Refining a Minibinder Against an ECF-Type Sigma Factor

The starting design is a 92-residue minibinder with three helices, two of which lie against a largely helical surface of the target. That target is an RNA polymerase ECF-type sigma factor, or possibly one domain of it, from a hydrothermal vent metagenome. All structures and binding outcomes described here are computed, not measured.

Target sequence: MGNSRLLEEHWGEYSSDVFNFMRRMGAGQNDAADLAQETFLRALRGAGRFRGDSSVRTWLFGIARNVFRESLRHHERHRTAPLTPEIDRSAGDGSQTSWVEIETVLATLNTDDREALVLRFVFDLSGEETADTLGISHDAARQRISRARAAFKRNWESS

Starting binder sequence: MSRVSRFELKQLEYEIILGSQSKVMYAVRELGEEGLDVSDERIRRAGREVRRRAMEFLAEEAEKGLDFEELERRVQERLKEIAREAMEELRR

Here is the predicted structure of the unmutated complex.
Amino acid sequence: MGNSRLLEEHWGEYSSDVFNFMRRMGAGQNDAADLAQETFLRALRGAGRFRGDSSVRTWLFGIARNVFRESLRHHERHRTAPLTPEIDRSAGDGSQTSWVEIETVLATLNTDDREALVLRFVFDLSGEETADTLGISHDAARQRISRARAAFKRNWESS
Amino acid sequence: MSRVSRFELKQLEYEIILGSQSKVMYAVRELGEEGLDVSDERIRRAGREVRRRAMEFLAEEAEKGLDFEELERRVQERLKEIAREAMEELRR
């Protein structure tokens, strides 16, 4: 099956993943929608360069990461308001950790740590898939995930 | 006043966001198959406009006392119409 057919058949599912990635990284709904649209456009233009070394999903997260980080640099250079964190109407029940509590702690982390945790633990990318998405070695990704987990645990326990 | 909860309104907003992304994807593919070379900037603008118009429609219709199923049906039908109009504009 060709890469473009795989993209078409699962595009809706991938768009949900990309939009939610932007949300987990702290973008408000409108900003996340714009960033997700940009990710899709780049993916459609770059589909011929997809080599199959990773899953389509992992490849899309790589594009999404680049789009998100470009938006942060643009925001900092033009001194516009930060991306607005938004936690919709999700609330855990009393039997599980609520998503609101998790988002609060994620917001305390620097971008590198948050990104690693979101990819590895919210979207279930393997350590290798996370390394591929981040464009770093597997060992470097392991170290970043380990550091990010430690930072999350510290901030969770002090909350 | 609306008969839909705040949660249901957010669900419809989510449906507009994902639906507009799908419409942009289909537009890029269809225009390419037609041999039309539409700039990325025009496509970005069209996608934002489709989402904006659908959100406006949702806001207007939500004030009409509709239940969720009727509001969703109207929003989905309007999104299709808006996307079709955007596609026609991109072809010019």

On binder helix 1, Y14, I17 and L18 cover a patch formed by target S15, S16, F19, N20 and Q29. Farther along, binder M25 rests on target W11 and L44, and binder V28 also meets L44. Helix 2 is more polar: binder D40, R44 and R51 form salt bridges with target R45, E38 and D34, respectively. Each variant is made from, and compared with, the best design so far, called the parent sequence.

1. Substituting D to P at position 67 leaves predicted affinity about the same. This binder loop position has no stable contact with the target as either residue. Proline restricts the backbone, which the loop appears to tolerate without benefit, and the substitution is not kept.

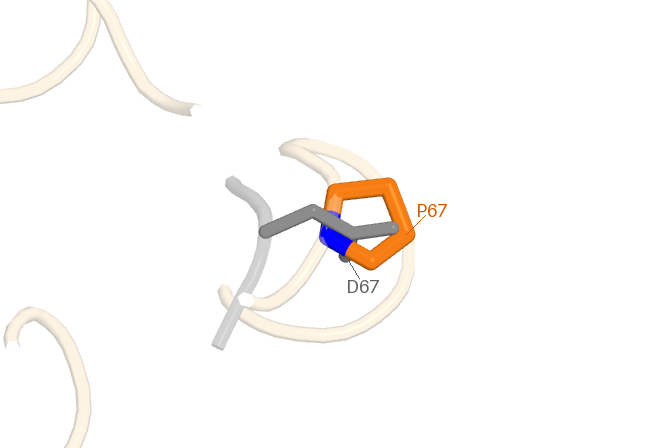
D to P at position 67, with the old side chain gray and the new one orange; target residues, blue in close-ups, are too distant to appear here. Dashes in these pictures mark polar contacts in a single prediction; the discussion ignores those that don't recur across predictions.

2. With G to H at position 47, computed binding goes down. The glycine, on helix 2, only grazes target Q37, whereas histidine packs against target A33 and Q37. Binder L18 and Q21 gain packing too, but binder Y14 loses its hydrogen bonds to target S16 and N20, and binder V28 leaves target L44. The added bulk may shift the binder at the expense of better interactions, and glycine stays.

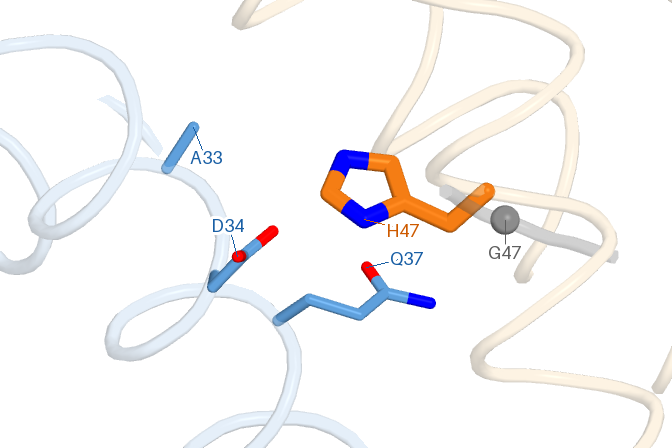
G to H at position 47, beside target A33, D34 and Q37.

3. The variant carrying E to Y at position 13 underperforms greatly in silico. The helix 1 glutamate lightly brushes target Q29, and tyrosine finds no lasting partner. Elsewhere, binder M25 reaches target F40, and binder I43 replaces R44 against target L41. These modest changes do not explain so large a loss. Glutamate is retained.

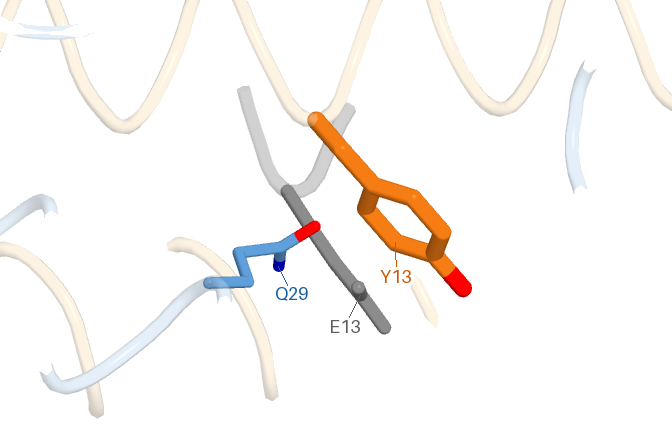
E to Y at position 13, near target Q29.

4. Combining R to Y at position 6, K to D at position 10, Y to I at position 14 and R to S at position 48 makes predicted affinity much lower. The variant cannot be placed reliably on the target and is dropped. In the parent sequence, binder R6 lies near the like-charged target R89, binder K10 pairs with target E86, and binder R48 rests on target D34. Binder Y14 packs against target F19 and hydrogen-bonds to S16 and N20. Aspartate could repel target E86, and isoleucine lacks tyrosine's ring and hydroxyl, but the effects cannot be separated.

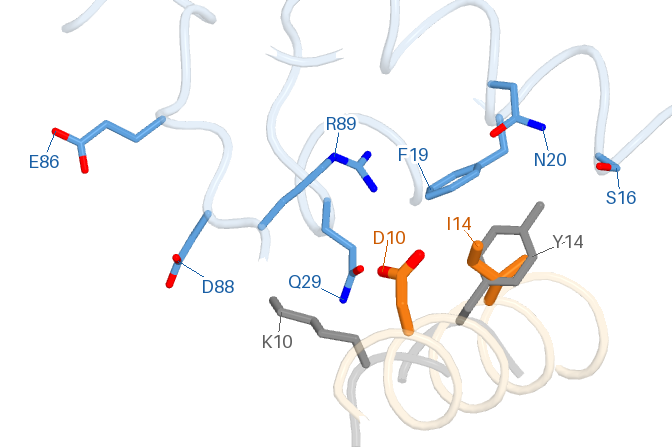
Y to I at position 14 and K to D at position 10, with target residues including S16, F19, N20 and E86.

5. Computed binding falls sharply with R to L at position 51. The helix 2 arginine lies against target A33 and forms a salt bridge with target D34, while the leucine variant has no dependable binding arrangement. Leucine offers nonpolar surface but no charge, so the salt bridge is probably what it fails to replace. Arginine remains.

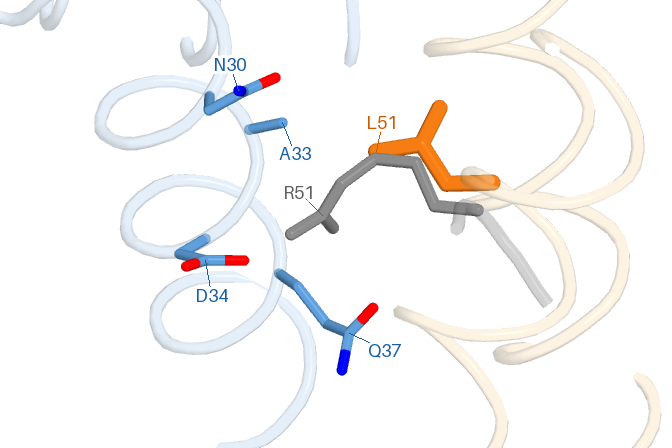
R to L at position 51, facing target N30, A33, D34 and Q37.

6. Predicted affinity is lower after R to A at position 29. Shortening this helix 1 side chain removes a salt bridge to target E8 and leaves only a glancing contact with target S4. New packing between binder I43 and target L41 apparently does not compensate, and the parent sequence stands.

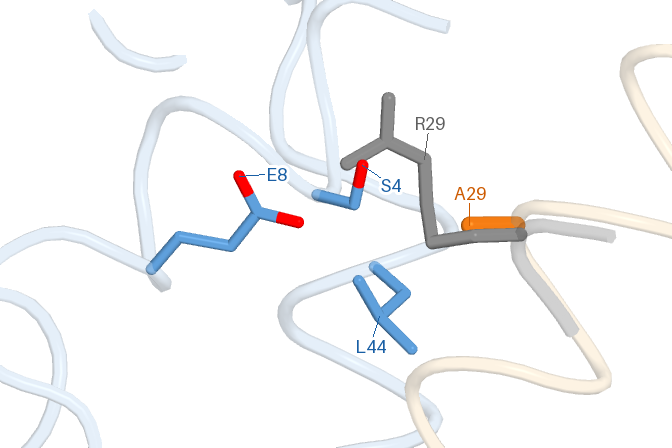
R to A at position 29, with target S4, E8 and L44.

7. The variant with Q to E at position 76 outperforms the parent sequence in silico. Neither residue, on helix 3, holds a contact with the target, so the interface offers no explanation. An effect on overall charge or helix stability is possible. E76 is carried forward in the new parent sequence.

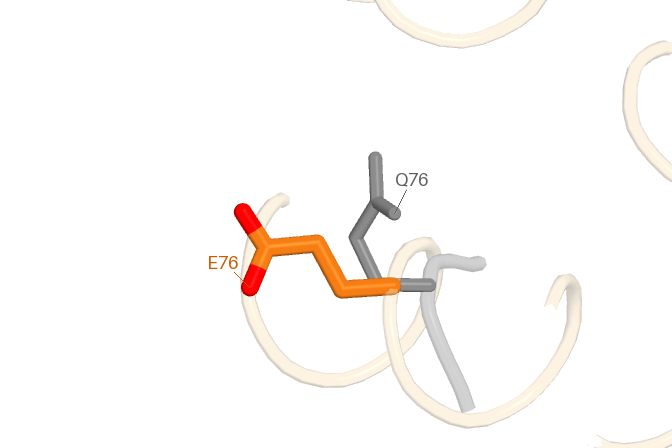
Q to E at position 76, with no target residue near enough to draw.

8. Changing M to R at position 25 gives far lower predicted affinity. Methionine extends from helix 1 onto target W11 and L44, a nonpolar surface suited to its flexible, uncharged side chain. With arginine, no reliable complex emerges. A charge may be hard to accommodate here with the binder's present neighbouring residues, and methionine is kept.

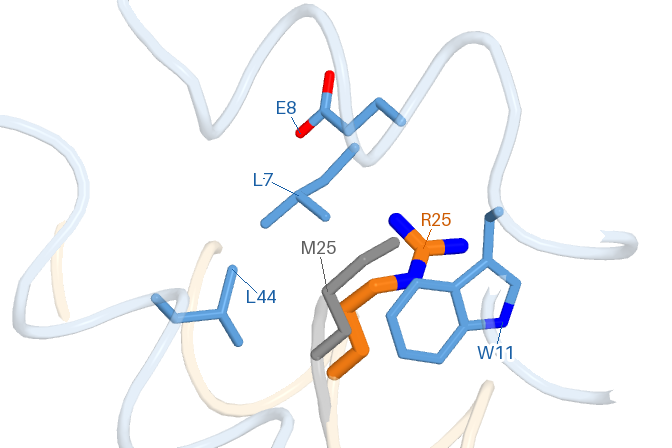
M to R at position 25, among target L7, E8, W11 and L44.

9. Computed binding goes up with Q to L at position 21. The helix 1 glutamine touches target W11 and hydrogen-bonds to target S15. Leucine gives up that bond, keeps the tryptophan contact and adds packing against target A36 and Q37. A polar group must shed water to enter an interface, so a nonpolar side chain may fill this space at less cost. L21 joins the parent sequence.

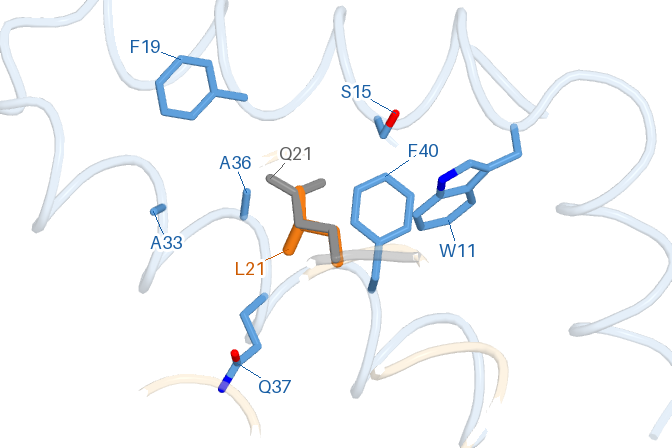
Q to L at position 21, with target residues including W11, S15, A36 and Q37.

10. A variant with K to R at position 10, L to F at position 21, V to A at position 28 and R to M at position 29 underperforms by a wide margin in silico. Binder R10 gains a salt bridge to target D88, and binder F21 adds target S15 and F40 to leucine's contacts. However, binder A28 no longer reaches target L44, and binder M29 settles on that leucine in place of the salt bridge to target E8. Crowding by the ring or the lost interactions could be responsible, but no cause is isolated. None of these substitutions is kept.

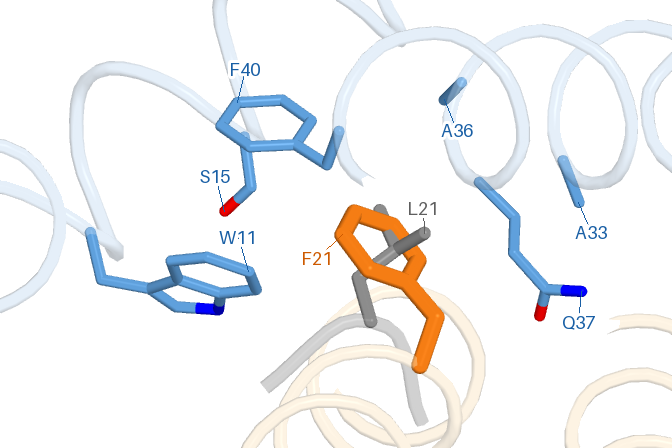
L to F at position 21, with target residues including W11, S15, Q37 and F40.

11. Together, F to N at position 7, S to V at position 22, R to E at position 44 and M to E at position 55 send computed binding steeply down. No credible docking results, and the variant is discarded. In the parent sequence, binder F7 and M55 only skim the target, and binder S22 meets target W11. Binder R44 does more, pairing with target E38, packing against target L41 and making a backbone hydrogen bond with target Q37. Reversing its charge is a plausible cause, though untested alone.

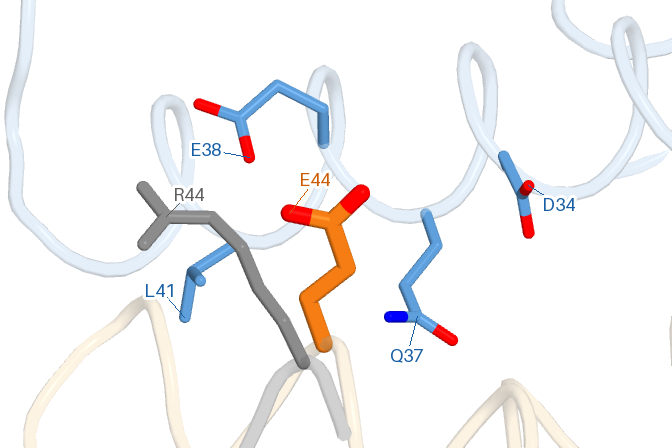
R to E at position 44, laid onto the earlier design's pose beside target D34, Q37, E38 and L41.

12. Repeating M to R at position 25, now in the current parent sequence, leaves predicted affinity essentially unchanged. Arginine packs against target E8, W11 and L44 as methionine does, presumably using its long aliphatic stem. Target W11 loses its packing with binder L21 and S22 but gains a hydrogen bond to the serine. The only difference from variant 8 is binder L21, which may anchor the helix well enough to tolerate arginine. The parent sequence does not change.

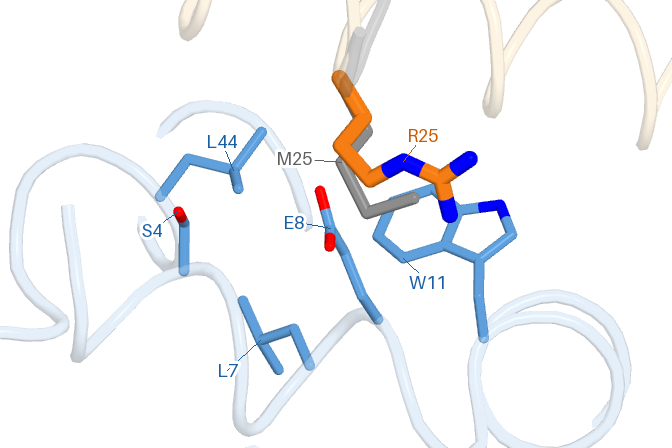
M to R at position 25, near target S4, L7, E8, W11 and L44.

13. For V to F at position 38, predicted affinity is lower. The loop valine scarcely reaches target R45, while phenylalanine makes a backbone hydrogen bond with it. Binder I43 and M25 gain contacts, but packing is lost between binder V24, M25 and R44 and target Q37, E8 and L41, respectively. The larger residue seems to rearrange the interface unfavourably, and valine stays.

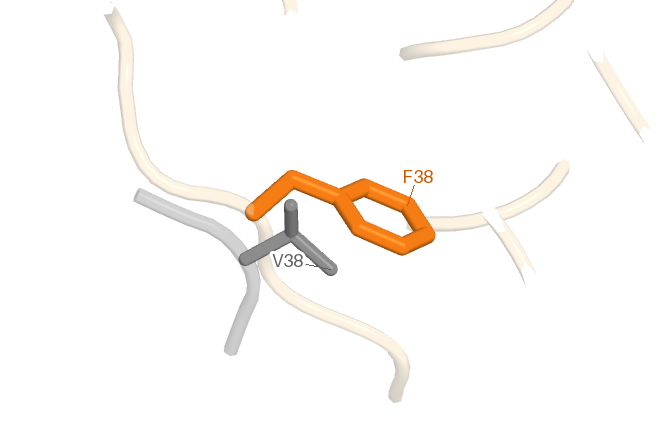
V to F at position 38, with no target residue within drawing distance.

14. Computed binding holds about level with I to L at position 82. Neither isomer engages the target from this helix 3 site. Binder D40 stops packing against target L41, evidently at little cost, and the substitution is not adopted.

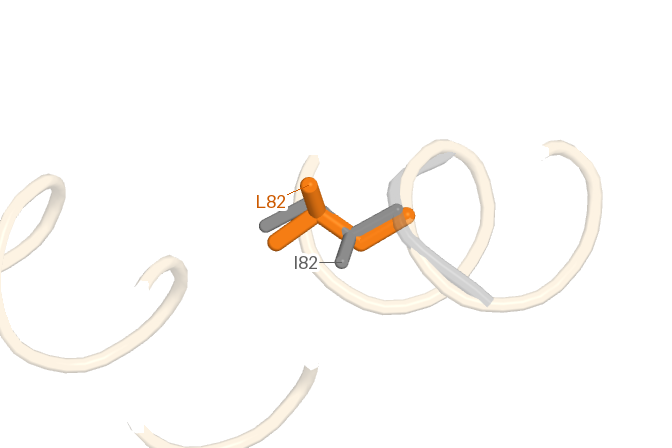
I to L at position 82, with no target residue close enough to show.

15. Predicted affinity is far lower for the combination of F to D at position 7, S to V at position 22, V to R at position 28 and R to E at position 84. The variant's placement is uncertain, and it is set aside. In the parent sequence, binder F7 grazes target G92 and binder R84 has no regular target partner, while binder S22 and V28 rest on target W11 and L44, respectively. A branched residue beside the tryptophan or a long, charged one against the leucine could disturb this patch.

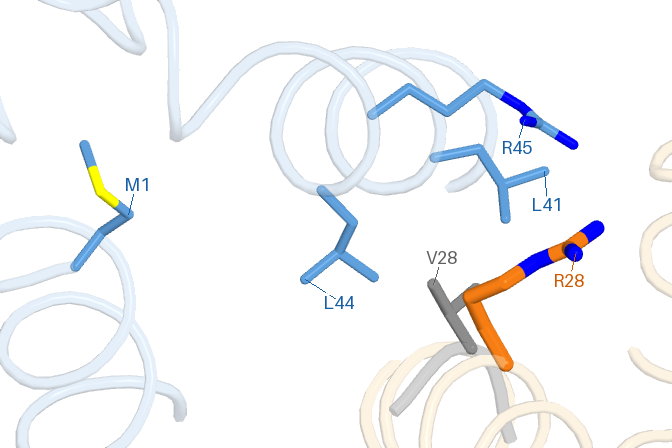
V to R at position 28, with target M1, L41, L44 and R45.

16. The variant bearing V to L at position 4, E to T at position 13, M to E at position 25 and V to R at position 28 underperforms severely in silico. It yields no trustworthy complex and is not kept. Binder V4, in a loop, has no persistent target contact to lose, but binder E13 hydrogen-bonds to target Q29, and binder M25 and V28 share target L44. Glutamate at 25 would also lie near the like-charged target E8. Charging this largely nonpolar patch may be costly, although the blame cannot be assigned.

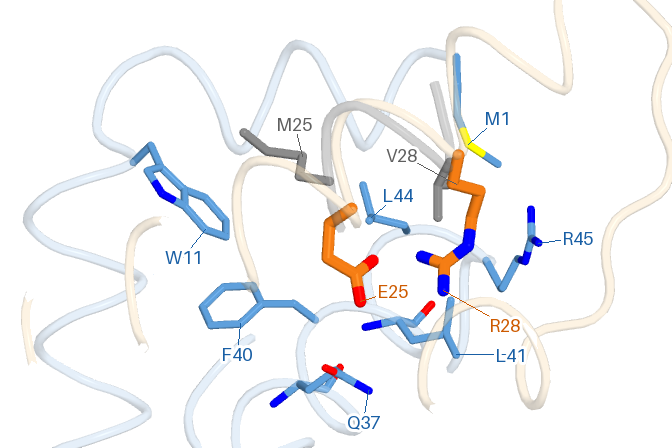
M to E at position 25 and V to R at position 28, laid onto the earlier design's pose near target W11, F40, L41 and L44.

17. With Y to E at position 26, the variant roughly matches the parent sequence in silico. Although on helix 1, this position keeps no contact with the target in either form, which may explain why such a large chemical change matters so little. Tyrosine remains.

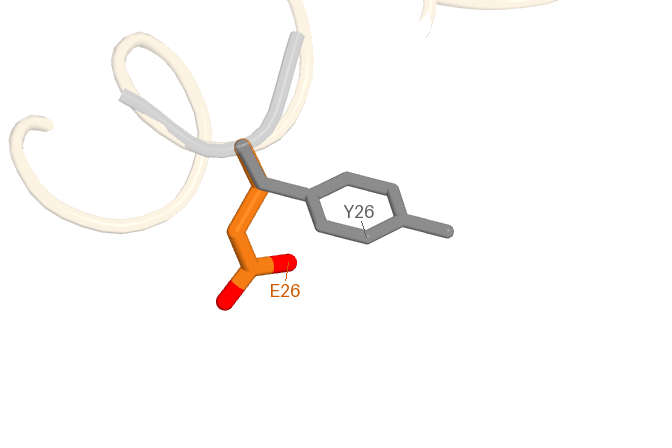
Y to E at position 26, with no target residue near enough to appear.

18. Combining Q to R at position 11, M to R at position 25, E to R at position 72 and K to E at position 80 gives higher predicted affinity. Binder R25 packs against target W11 and L44, without methionine's contact to target E8. As in variant 12, target W11 trades packing with binder L21 and S22 for a hydrogen bond to the serine. Position 11 on helix 1 and positions 72 and 80 on helix 3 have no sustained target contact before or after. Since R25 alone is neutral in this parent sequence, the gain probably involves the other substitutions, but the contacts do not show how. All four are carried forward.

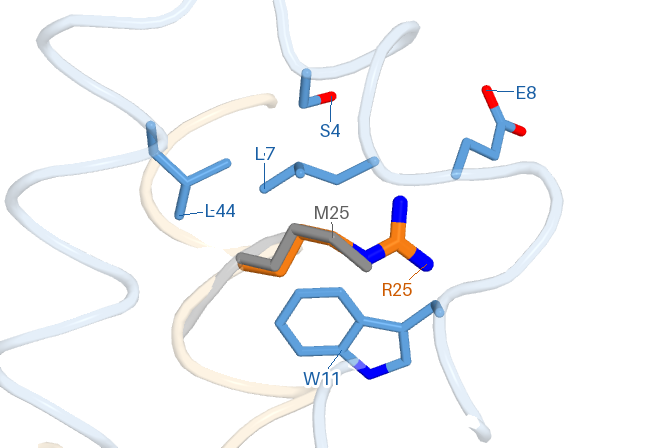
M to R at position 25, alongside target S4, L7, E8, W11 and L44.

Variant 18 is the best design overall, with much higher predicted affinity than the start and a confidently modelled interface. Its new residues are R11, L21, R25, R72, E76 and E80.

Final binder sequence: MSRVSRFELKRLEYEIILGSLSKVRYAVRELGEEGLDVSDERIRRAGREVRRRAMEFLAEEAEKGLDFEELRRRVEERLEEIAREAMEELRR

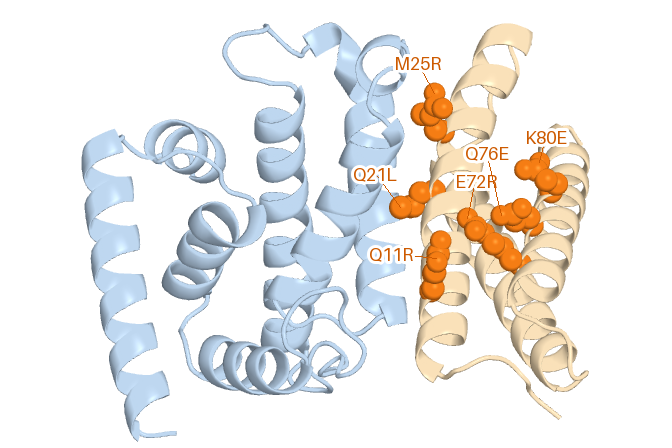
The final complex, with the target pale blue, the binder pale orange and the side chains that differ from the start shown as orange spheres.

Against this target, the predictions favor a first helix with a mostly nonpolar face and polar contacts at its edges. Binder Y14, I17 and L18 cover the region around target S16 and F19, while binder V24 and V28 meet target Q37 and L44, respectively. Leucine is favored over glutamine at position 21, against target A36 and Q37. Position 25 suits a long side chain across target W11 and L44: methionine, or arginine once binder L21 is present. Binder K10, E13 and S22 supply polar links to target E86, Q29 and W11.

On the second helix, the predictions favor complementary charges, with binder D40, R44 and R51 opposite target R45, E38 and D34. Only R51 among these is tested alone. Computed binding also prefers arginine to alanine at position 29, although that residue is not among the final design's main contacts. The predictions argue against leucine at 51 and against bulky rings at 13, 38 and 47. On the weaker evidence of combined substitutions, they also suggest avoiding acidic residues at 10, 25 and 44, and arginine at 28.